# Antibody substitutions against a Bifidobacterium XRE family regulator

The surface covered by this antibody Fv was made of several helices and an adjoining loop on an XRE family transcriptional regulator from Bifidobacterium. It offered a nonpolar patch of alanine, valine and leucine, a tyrosine, and a positively charged stretch of arginines and lysine. All structures and binding outcomes described here were computed, not measured.

Target sequence: MVNQESTTKQVANKIAAALEAAKRSVKWLSDQSGTPYVTLRRQLSGKASISIGQIAVYADCLRVEPMSMLPDSFIALADKEAA

Starting design: VH: EVQLVESGGGLVQPGGSLRLSCAASGFTFSNYDMNWVRQAPGKGLEWVGEIEAKLFDYTTHYAESVKGRFTISRDDSKNSLYLQMNSLKTEDTAVYYCARGEPVVLGYIDPNYDEGPWGQGTTVTVSS VL: DIVMTQTPLSLSVTPGQPASISCKSSQSLVNVNGIIYLNWVLQKPGQSPQRLIYENSNRDSGVPDRFSGSGSGTDFTLKISRVEAEDVGVYYCMQDDDHWTFGQGTKLEIK

Predicted complex (target, then binder):
């Protein structure tokens, strides 16, 4: 059963993984992105949504491609069409 | 199997100090927020505080009744959670439990997600 | 702080009969991710607490299916379809959306 939880958690998890790879803290991302720490903490725990604009800002701070931060469902259709 | 074992309780006079420990096993300790809960004799459960996982820089939060007197810490390399209690009062008399919070890292799939055991508790008695 | 209010505070039930415990939160526990951050915890006599229900309706491993959680928004219910002697204890609702807070507890006794 897929619900909004899984897509929200996917984005949060991808951002958390990028933070770990970059050796950066959630507080650092809060400072760089301008998102308040409490908001970012709730986003990364899956308790608050993350907007497309915020995904772009976080990806820029982390120096990763914004497309890599999107839920897998956003990408899966394109792969099937190419085949 | 998820297990939590508290220790370090005892009898102490008002104004004294104690340090409680909680040994965790059966799950990836570093992926979880951890909580302390207490229960005074004949009373209900009262949240004492939490320490967040490494992802959230081990940030701590406390109930107002213990803020400034209690300190929560953890050592992920030892799968251990600690509660330092200072300036103890008779109203701090309780059984103290550690309890596992929610997992904070979604890239890790925890096969024990549907296990929510609490520890067995350790008794703190603050009495003259 | 999110305040949790339980009713009744005590309940005496004949074995085999159903039981129902209400819990009301001071604010909605339904989050944008669709998860309801409401838990039910049982403390049997002389034992430590044990979680029964997480996310409002999911039973923990080993919890009998006679226990069910339901509700939404601010109003939640734990039901026991047929009370057994082993169900005696104190039942707490607990929210874990913003730190943890507990209801006052409901003592279940067999009569």
């Amino acid at each position: 059963m897929v619900n909004q939880e899984s897509t929200t958690k996917q984005v949060a998890n991808k951002i958390a993984a990028a933070l770990e790879a970059a050796k950066r803290s959630v507080k650092w991302l809060s400072d760089q992105s301008g998102t308040p720490y409490v908001t970012l903490r709730r986003q990364l725990s899956g308790k608050a949504s993350i907007s497309i604009g915020q995904i772009a800002v976080y990806a820029d701070c982390l120096r990763v491609e914004p497309m890599s931060m999107l839920p897998d469902s956003f990408i899966a259709l394109a792969d099937k069409e190419a085949a | 199997e998820v297990q939590l074992v508290e220790s370090g309780g005892g009898l102490v006079q008002p104004g004294g100090s104690l340090r409680l420990s909680c040994a965790a096993s059966g799950f990836t300790f570093s992926n979880y927020d951890m909580n302390w809960v207490r229960q005074a004799p004949g009373k209900g459960l009262e949240w004492v505080g939490e320490i967040e996982a490494k992802l959230f820089d081990y940030t701590t939060h406390y109930a107002e009744s213990v803020k400034g007197r209690f300190t929560i810490s953890r050592d992920d390399s030892k799968n251990s959670l600690y509660l330092q209690m200072n300036s103890l009062k008779t109203e701090d008399t309780a059984v103290y439990y550690c309890a596992r919070g929610e997992p904070v890292v979604l890239g890790y799939i925890d096969p024990n997600y549907d296990e929510g055991p609490w520890g067995q508790g350790t008794t703190v008695t603050v009495s003259s | 702080d999110i305040v949790m209010t339980q009713t009744p505070l005590s309940l005496s039930v004949t074995p085999g009969q159903p039981a129902s415990i209400s819990c009301k939160s001071s604010q909605s526990l339904v989050n944008v991710n669709g998860i309801i951050y409401l838990n039910w915890v049982l403390q049997k006599p002389g034992q430590s607490p044990q979680r029964l229900i997480y996310e409002n309706s999911n039973r923990d491993s080993g919890v009998p299916d006679r226990f069910s959680g339901s509700g939404s928004g601010t109003d939640f219910t734990l039901k026991i379809s047929r009370v057994e002697a082993e169900d005696v204890g104190v039942y707490y609702c607990m929210q874990d959306d913003d730190h943890w807070t507990f209801g006052q507890g409901t003592k279940l006794e067999i009569k």

Numbering is sequential along each chain and follows no antibody scheme. Antibody residues are labelled heavy or light, and all others belong to the target. Each mutant was made from the best design so far, called the working design, and compared with it.

## Heavy Glu52 to His and light Tyr37 to Asp

Heavy Glu52 in CDR-H2, which formed a salt bridge with Arg41, became His. Light Tyr37 in CDR-L1, which lay against Lys47, became Asp. The mutant outperformed the start in silico and became the working design.

Heavy His52 rested on Arg41 without the salt bridge, while light Asp37 formed one with Lys47. Heavy Asp57 gained hydrogen bonds to target Tyr37 and the Lys27 backbone, although light Asn31 and light Asp97 lost hydrogen bonds. The new charge pair and closer CDR-H2 fit probably outweighed the losses, but neither substitution was tested alone.

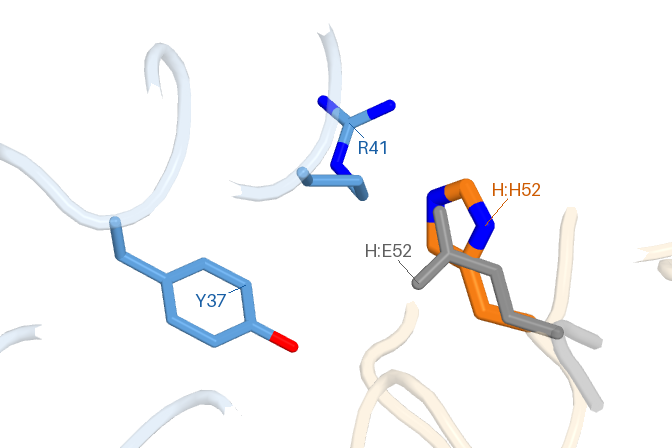
Heavy Glu52 to His near target Tyr37 and Arg41, with the old side chain gray, the new one orange and target residues blue. In every panel, a dashed line is a polar contact in that particular model; the discussion ignores those that don't recur across predictions.

## Heavy Val105 to Pro and light Asp60 to Phe

Pro replaced heavy Val105 in CDR-H3, which only grazed Asn13, and Phe replaced light Asp60 in CDR-L2, which had no lasting target contact. The pair was predicted to be advantageous and was carried forward.

Heavy Pro105 settled against Asn13, Ala16 and Leu44, while heavy Leu55 gained contact with Leu19 and a backbone hydrogen bond with Val26. Proline restricts the backbone and may have held the loop against the helices. Light Phe60 remained out of steady contact, though an indirect contribution could not be excluded.

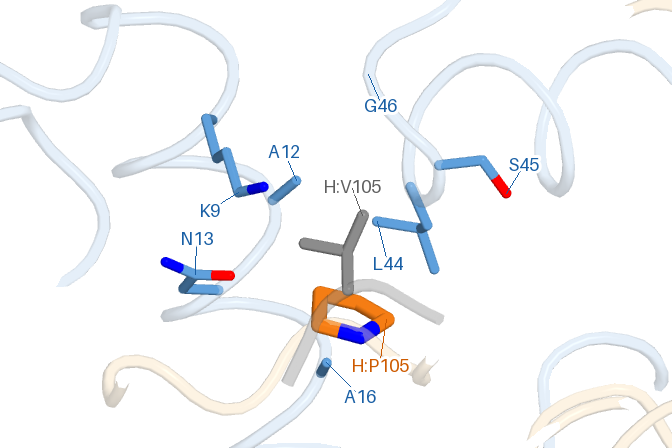
Heavy Val105 to Pro, with target Asn13, Ala16 and Leu44.

## Heavy Leu55 to Ile and heavy Thr59 to Tyr

Within CDR-H2, heavy Leu55, lying against Leu19 and Val26, became Ile, and heavy Thr59, just brushing target Tyr37, became Tyr. In silico, this mutant outperformed the working design and took its place.

Heavy Ile55 covered Ala16, Leu19 and Glu20 and kept the backbone hydrogen bond with Val26. Heavy Tyr59 leaned on target Tyr37. Isoleucine's branching may have fitted the helix better, and the larger ring offered more surface to bury. Together they apparently offset the loss of light Asn33's hydrogen bond to the Gly46 backbone.

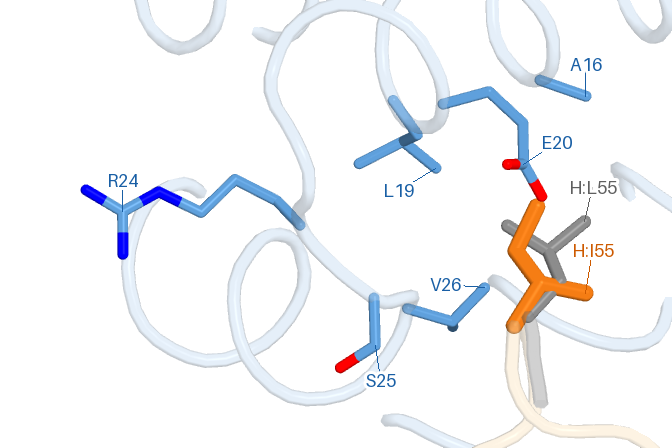
Heavy Leu55 to Ile, with target Ala16, Leu19, Glu20 and Val26.

## Heavy Leu106 to Ala and light Asn31 to Leu

Heavy Leu106 in CDR-H3, which touched Glu20, was shortened to Ala, and light Asn31 in CDR-L1, beside Lys47, became Leu. The mutant underperformed in silico and was set aside.

Heavy Ala106 instead met Lys9 and Ser45 and made a backbone hydrogen bond with Leu44, while heavy Pro105 lost its Leu44 contact. Light Leu31 still touched Lys47. CDR-H3 may have shifted into a poorer position, or the light chain may have missed its polar amide.

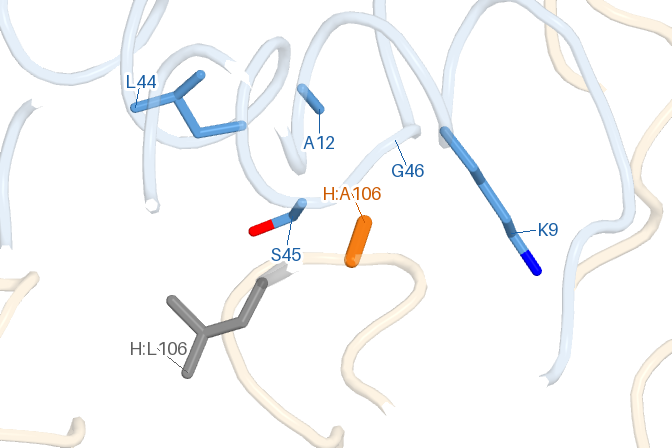
Heavy Leu106 to Ala near target Lys9, Leu44 and Ser45, with the old binder laid onto the new pose.

## Heavy Phe56 to Tyr and heavy Asp57 to Leu

Heavy Phe56, nestled among Val26, Arg41 and Leu44, became Tyr. Its CDR-H2 neighbour heavy Asp57, hydrogen-bonded to Ser25, target Tyr37 and the Lys27 backbone, became Leu. The combination was predicted to be severely damaging and was dropped.

No reliable arrangement of the complex emerged, leaving only general chemistry to go on. Leucine's side chain cannot form aspartate's hydrogen bonds, and tyrosine's hydroxyl may have been hard to bury among largely nonpolar neighbours.

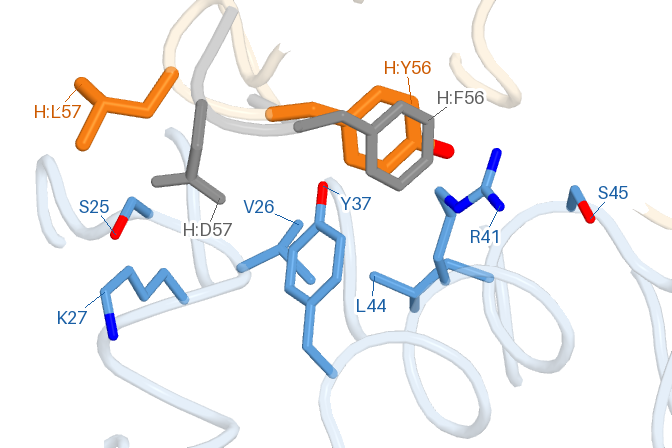
Heavy Phe56 to Tyr and heavy Asp57 to Leu, with target Ser25, Val26, Tyr37 and Leu44.

## Heavy His52 to Glu and light Asp37 to Tyr

Heavy His52, by now hydrogen-bonded to Arg41, returned to Glu, and light Asp37, paired with Lys47, returned to Tyr. This reversal underperformed by a wide margin in silico, so the working design stood.

Heavy Glu52 regained its salt bridge, and light Tyr37 touched Lys47 and hydrogen-bonded to the Gly46 backbone. However, the light-chain salt bridge to Lys47 disappeared, and heavy Asp57 let go of target Tyr37. This mirrored the forward substitutions and suggested that those interactions together were worth more than a charge pair at Arg41.

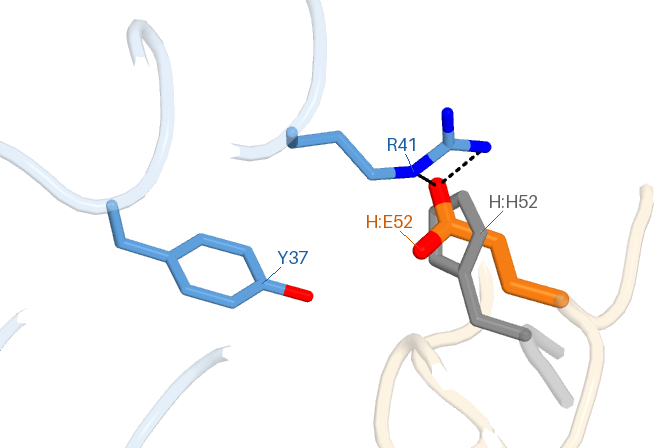
Heavy His52 to Glu, with target Tyr37 and Arg41.

## Heavy Tyr59 to His and heavy Glu102 to Asp

His replaced heavy Tyr59, which rested on target Tyr37, and Asp replaced heavy Glu102 in CDR-H3, a salt-bridge partner of Lys47. Predicted to be strongly damaging, the pair was not kept.

Both new residues preserved those interactions, and only light Asn33's hydrogen bond to Thr8 was lost. A smaller ring and a shorter acid might have fitted less closely, but the contacts did not explain so large a drop.

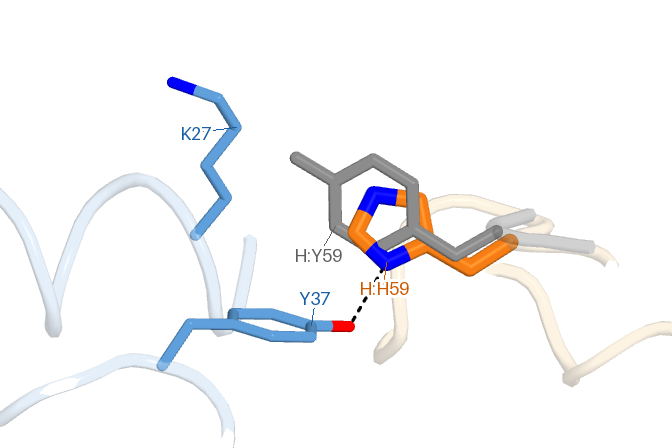
Heavy Tyr59 to His, with target Lys27 and Tyr37.

## Heavy Ile55 to Arg and light Asn31 to Ser

Heavy Ile55, which covered Ala16, Leu19 and Glu20, became Arg, while light Asn31, against Lys47, became Ser. The mutant greatly underperformed in silico and was discarded.

Heavy Arg55 touched only Ala16 and lacked the backbone bond with Val26, and heavy Asp57 lost its bond to Ser25. Light Ser31 scarcely reached Lys47. A long, charged side chain probably suited the nonpolar patch poorly, and the shorter serine may have added to the cost.

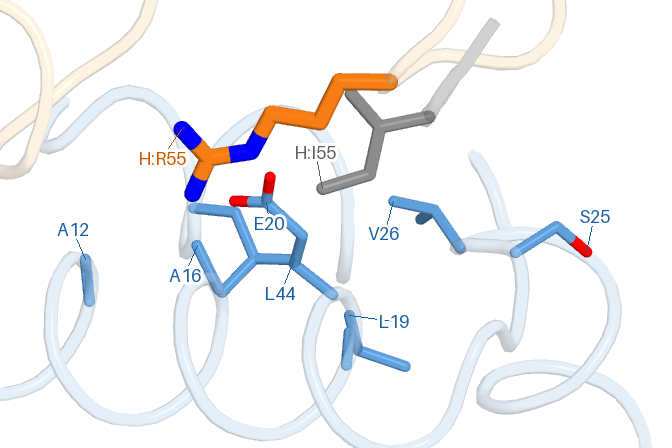
Heavy Ile55 to Arg, with target Ala16, Leu19, Glu20 and Val26.

## Heavy Asp57 to His and heavy Tyr59 to Met

Heavy Asp57, bonded to Ser25, Lys27 and target Tyr37, became His, and heavy Tyr59, against the same tyrosine, became Met. These substitutions were predicted to be highly damaging and went no further.

The antibody could not be placed with confidence. Changing both partners of target Tyr37 plausibly removed a compact hydrogen-bond acceptor and a broad aromatic surface at once.

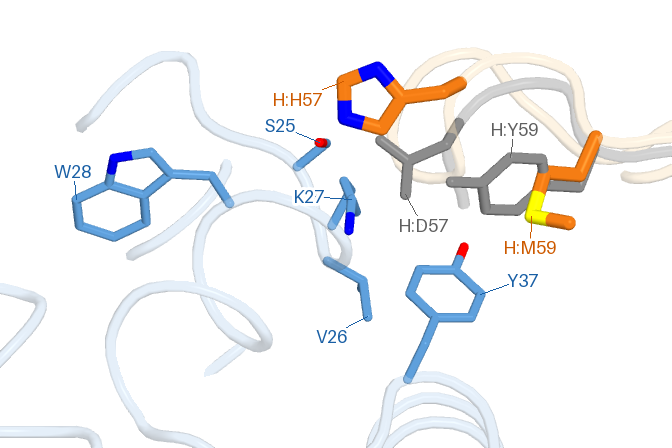
Heavy Asp57 to His and heavy Tyr59 to Met, laid onto the earlier design's pose near target Ser25, Lys27 and Tyr37.

## Heavy Pro105 to Gly and light Asn31 to Ser

Gly replaced heavy Pro105, which sat against Leu44, and Ser replaced light Asn31, next to Lys47. In silico the mutant underperformed badly, leaving the working design unchanged.

Heavy Gly105 merely skimmed Asn13 and Ala16, and light Ser31 hardly met Lys47. Other contacts fell away, including that of light Val32 with Ser49, and light Glu55 came near the similarly charged Glu5. Smaller side chains and glycine's flexibility may have loosened the whole fit.

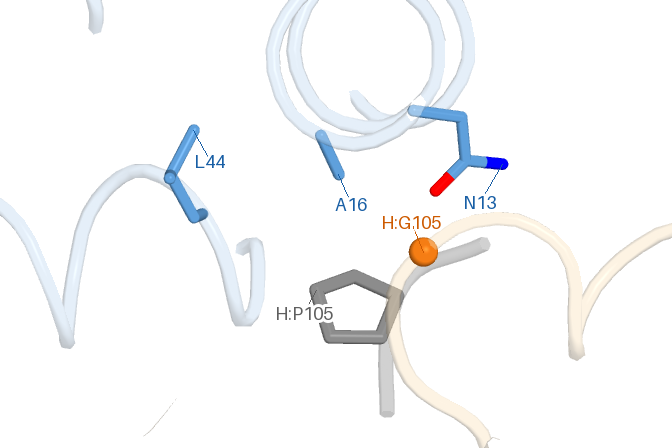
Heavy Pro105 to Gly, with target Asn13, Ala16 and Leu44.

## Heavy Gly107 to His and light Asn33 to Arg

Heavy Gly107 in CDR-H3, in faint contact with Asn13, became His. Light Asn33 in CDR-L1, which touched and hydrogen-bonded to Thr8, became Arg. The prediction was that the pair was very damaging, and it was rejected.

Neither new side chain held a steady target contact. Heavy Asp33 gained a salt bridge with Arg41, evidently without compensating. The larger residues may have lacked room to lie against the target.

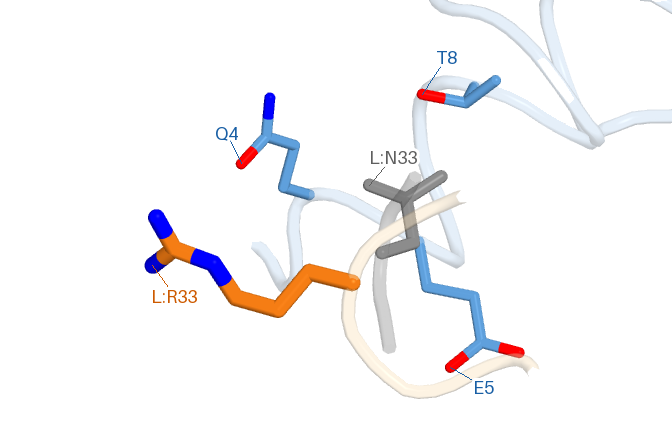
Light Asn33 to Arg, with target Gln4, Glu5 and Thr8.

## Heavy Ile55 to Thr and light Asp97 to Thr

Threonine replaced both heavy Ile55, on Ala16, Leu19 and Glu20, and light Asp97 in CDR-L3, which formed a salt bridge with Arg42. The mutant underperformed sharply in silico and was not retained.

Its modelled placement was too uncertain to read. Threonine branches like isoleucine but is smaller and more polar, and it lacks aspartate's charge, so both nonpolar burial and charge pairing may have suffered.

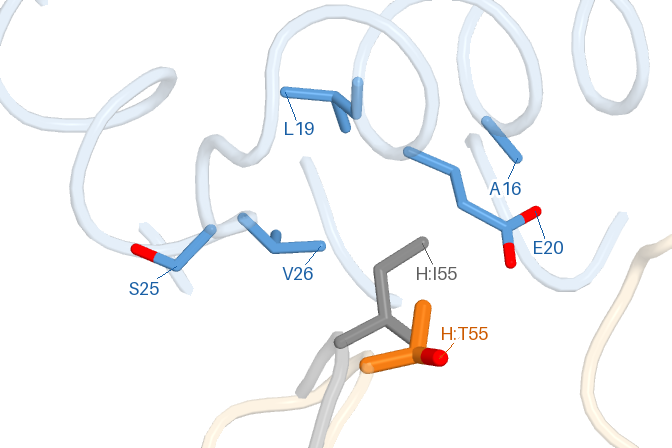
Heavy Ile55 to Thr, with target Ala16, Leu19 and Glu20.

## Heavy Tyr59 to Thr and light Asn31 to Leu

Heavy Tyr59, against target Tyr37, went back to Thr, and light Asn31, against Lys47, became Leu. Together they were predicted to be severely damaging, and neither was adopted.

Both new residues still touched the same partners. Light Val32 lost Ser49, while light Asn33 regained its bond to the Gly46 backbone. These modest changes explained little, although threonine presumably covered less of the target's ring than tyrosine had.

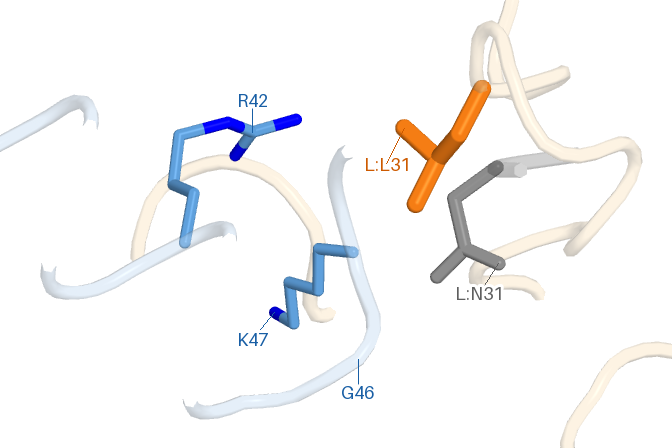
Light Asn31 to Leu, with target Arg42, Gly46 and Lys47.

## Heavy Phe56 to Thr and heavy Asp57 to Tyr

Heavy Phe56, among Val26, Arg41 and Leu44, became Thr, and heavy Asp57, bonded to Ser25, Lys27 and target Tyr37, became Tyr. The working design far outperformed this mutant in silico and stayed in place.

No dependable complex was predicted. Moving the aromatic ring one position along probably left a nonpolar space underfilled while crowding a polar one.

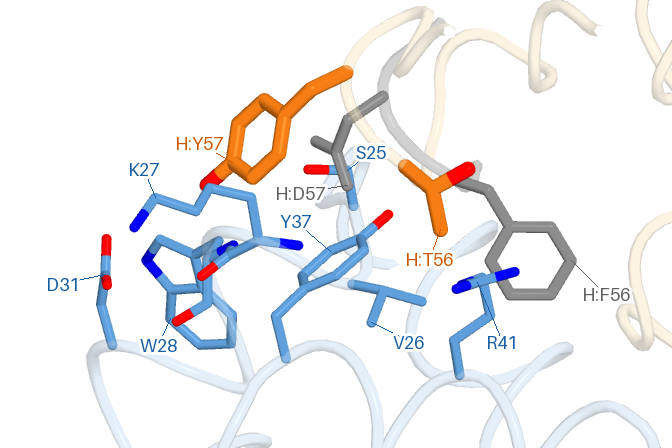
Heavy Phe56 to Thr and heavy Asp57 to Tyr, laid onto the earlier design's pose near target Val26, Lys27, Tyr37 and Arg41.

## Heavy Asp57 to Leu and light Asp37 to Trp

Leu replaced heavy Asp57, with its hydrogen bonds around Lys27 and target Tyr37, and Trp replaced light Asp37, the salt-bridge partner of Lys47. This change was predicted to be strongly damaging and was abandoned.

The binding geometry remained unresolved. Exchanging both acids for hydrophobic side chains likely deprived separate polar sites of their partners.

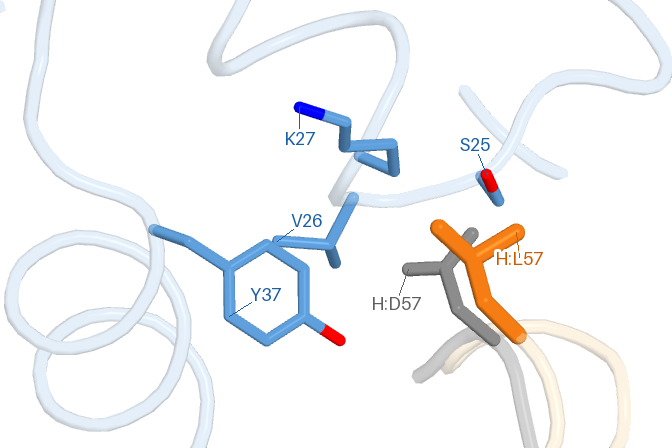
Heavy Asp57 to Leu, laid onto the earlier design's pose near target Ser25, Lys27 and Tyr37.

## Heavy Phe56 to Met and light Glu55 to Ser

Heavy Phe56, against Val26, Arg41 and Leu44, became Met, and light Glu55 in CDR-L2, with no persistent target contact, became Ser. The mutant greatly underperformed in silico and was set aside.

There was no trustworthy pose to inspect. Flexible methionine may have been a poor replacement for a flat, rigid ring, though an indirect effect of light Ser55 remained possible.

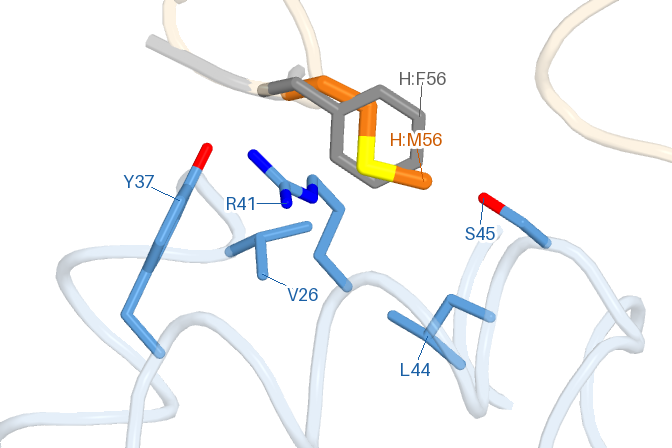
Heavy Phe56 to Met, with target Val26, Arg41 and Leu44.

## Heavy Phe56 to Leu and light Asp97 to Glu

Leu replaced heavy Phe56 among Val26, Arg41 and Leu44, and Glu replaced light Asp97, paired with Arg42. The substitutions were predicted to be highly damaging and were not carried forward.

Again the complex could not be modelled reliably. Hydrophobicity and charge were both conserved, which suggested that shape or reach mattered at one or both positions.

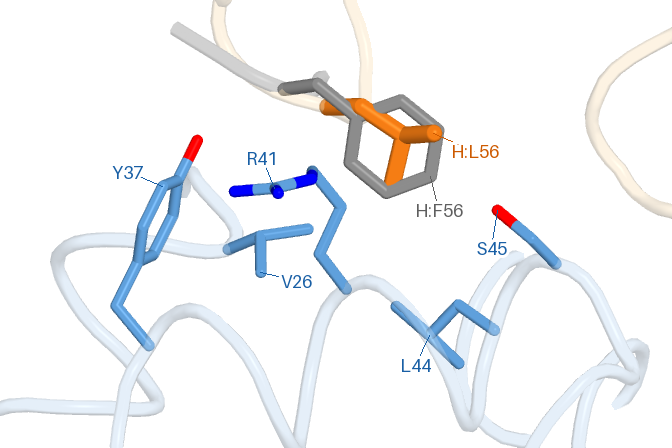
Heavy Phe56 to Leu, with target Val26, Arg41 and Leu44.

## The resulting design

The best design carried heavy His52, Ile55, Tyr59 and Pro105, together with light Asp37 and Phe60. It far outperformed the start in silico, and its interface was predicted with confidence.

Final sequences: VH: EVQLVESGGGLVQPGGSLRLSCAASGFTFSNYDMNWVRQAPGKGLEWVGEIHAKIFDYYTHYAESVKGRFTISRDDSKNSLYLQMNSLKTEDTAVYYCARGEPVPLGYIDPNYDEGPWGQGTTVTVSS VL: DIVMTQTPLSLSVTPGQPASISCKSSQSLVNVNGIIDLNWVLQKPGQSPQRLIYENSNRFSGVPDRFSGSGSGTDFTLKISRVEAEDVGVYYCMQDDDHWTFGQGTKLEIK

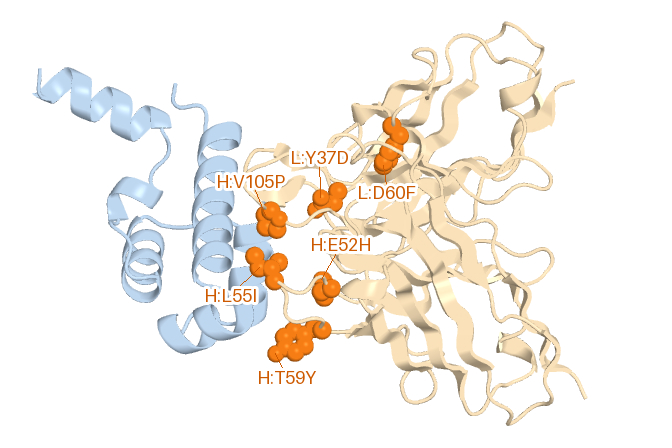
The final complex, with the target pale blue, the binder pale orange and side chains that differ from the start as orange spheres.

## What the predictions favored

Because substitutions came in pairs, preferences at single positions remained inferences. In CDR-H2, the predictions favored branched, nonpolar heavy Ile55 on Ala16 and Leu19, and aromatic heavy Phe56 among Val26, Arg41 and Leu44. Beside them, compact heavy Asp57 hydrogen-bonded to Ser25, Lys27 and target Tyr37, heavy Tyr59 lay against that tyrosine, and heavy His52 met Arg41. In CDR-H3, they favored rigid heavy Pro105 on Leu44, next to bulky heavy Leu106.

The basic stretch was best matched by acids: heavy Glu102 and light Asp37 at Lys47, and light Asp97 at Arg42. Light Asn31, Val32 and Asn33 added modestly sized side chains against the Lys47 loop and Thr8.

The predictions argued against replacing heavy Phe56 or heavy Asp57, since every mutant that did so lacked a reliable pose. They also disfavored polar or charged residues at heavy 55, smaller ones at heavy 59, glycine at heavy 105, and added bulk at heavy 107 together with light 33. Even pairs of conservative substitutions fared poorly, so the favored side chains appeared to match this surface in size and shape as well as chemistry.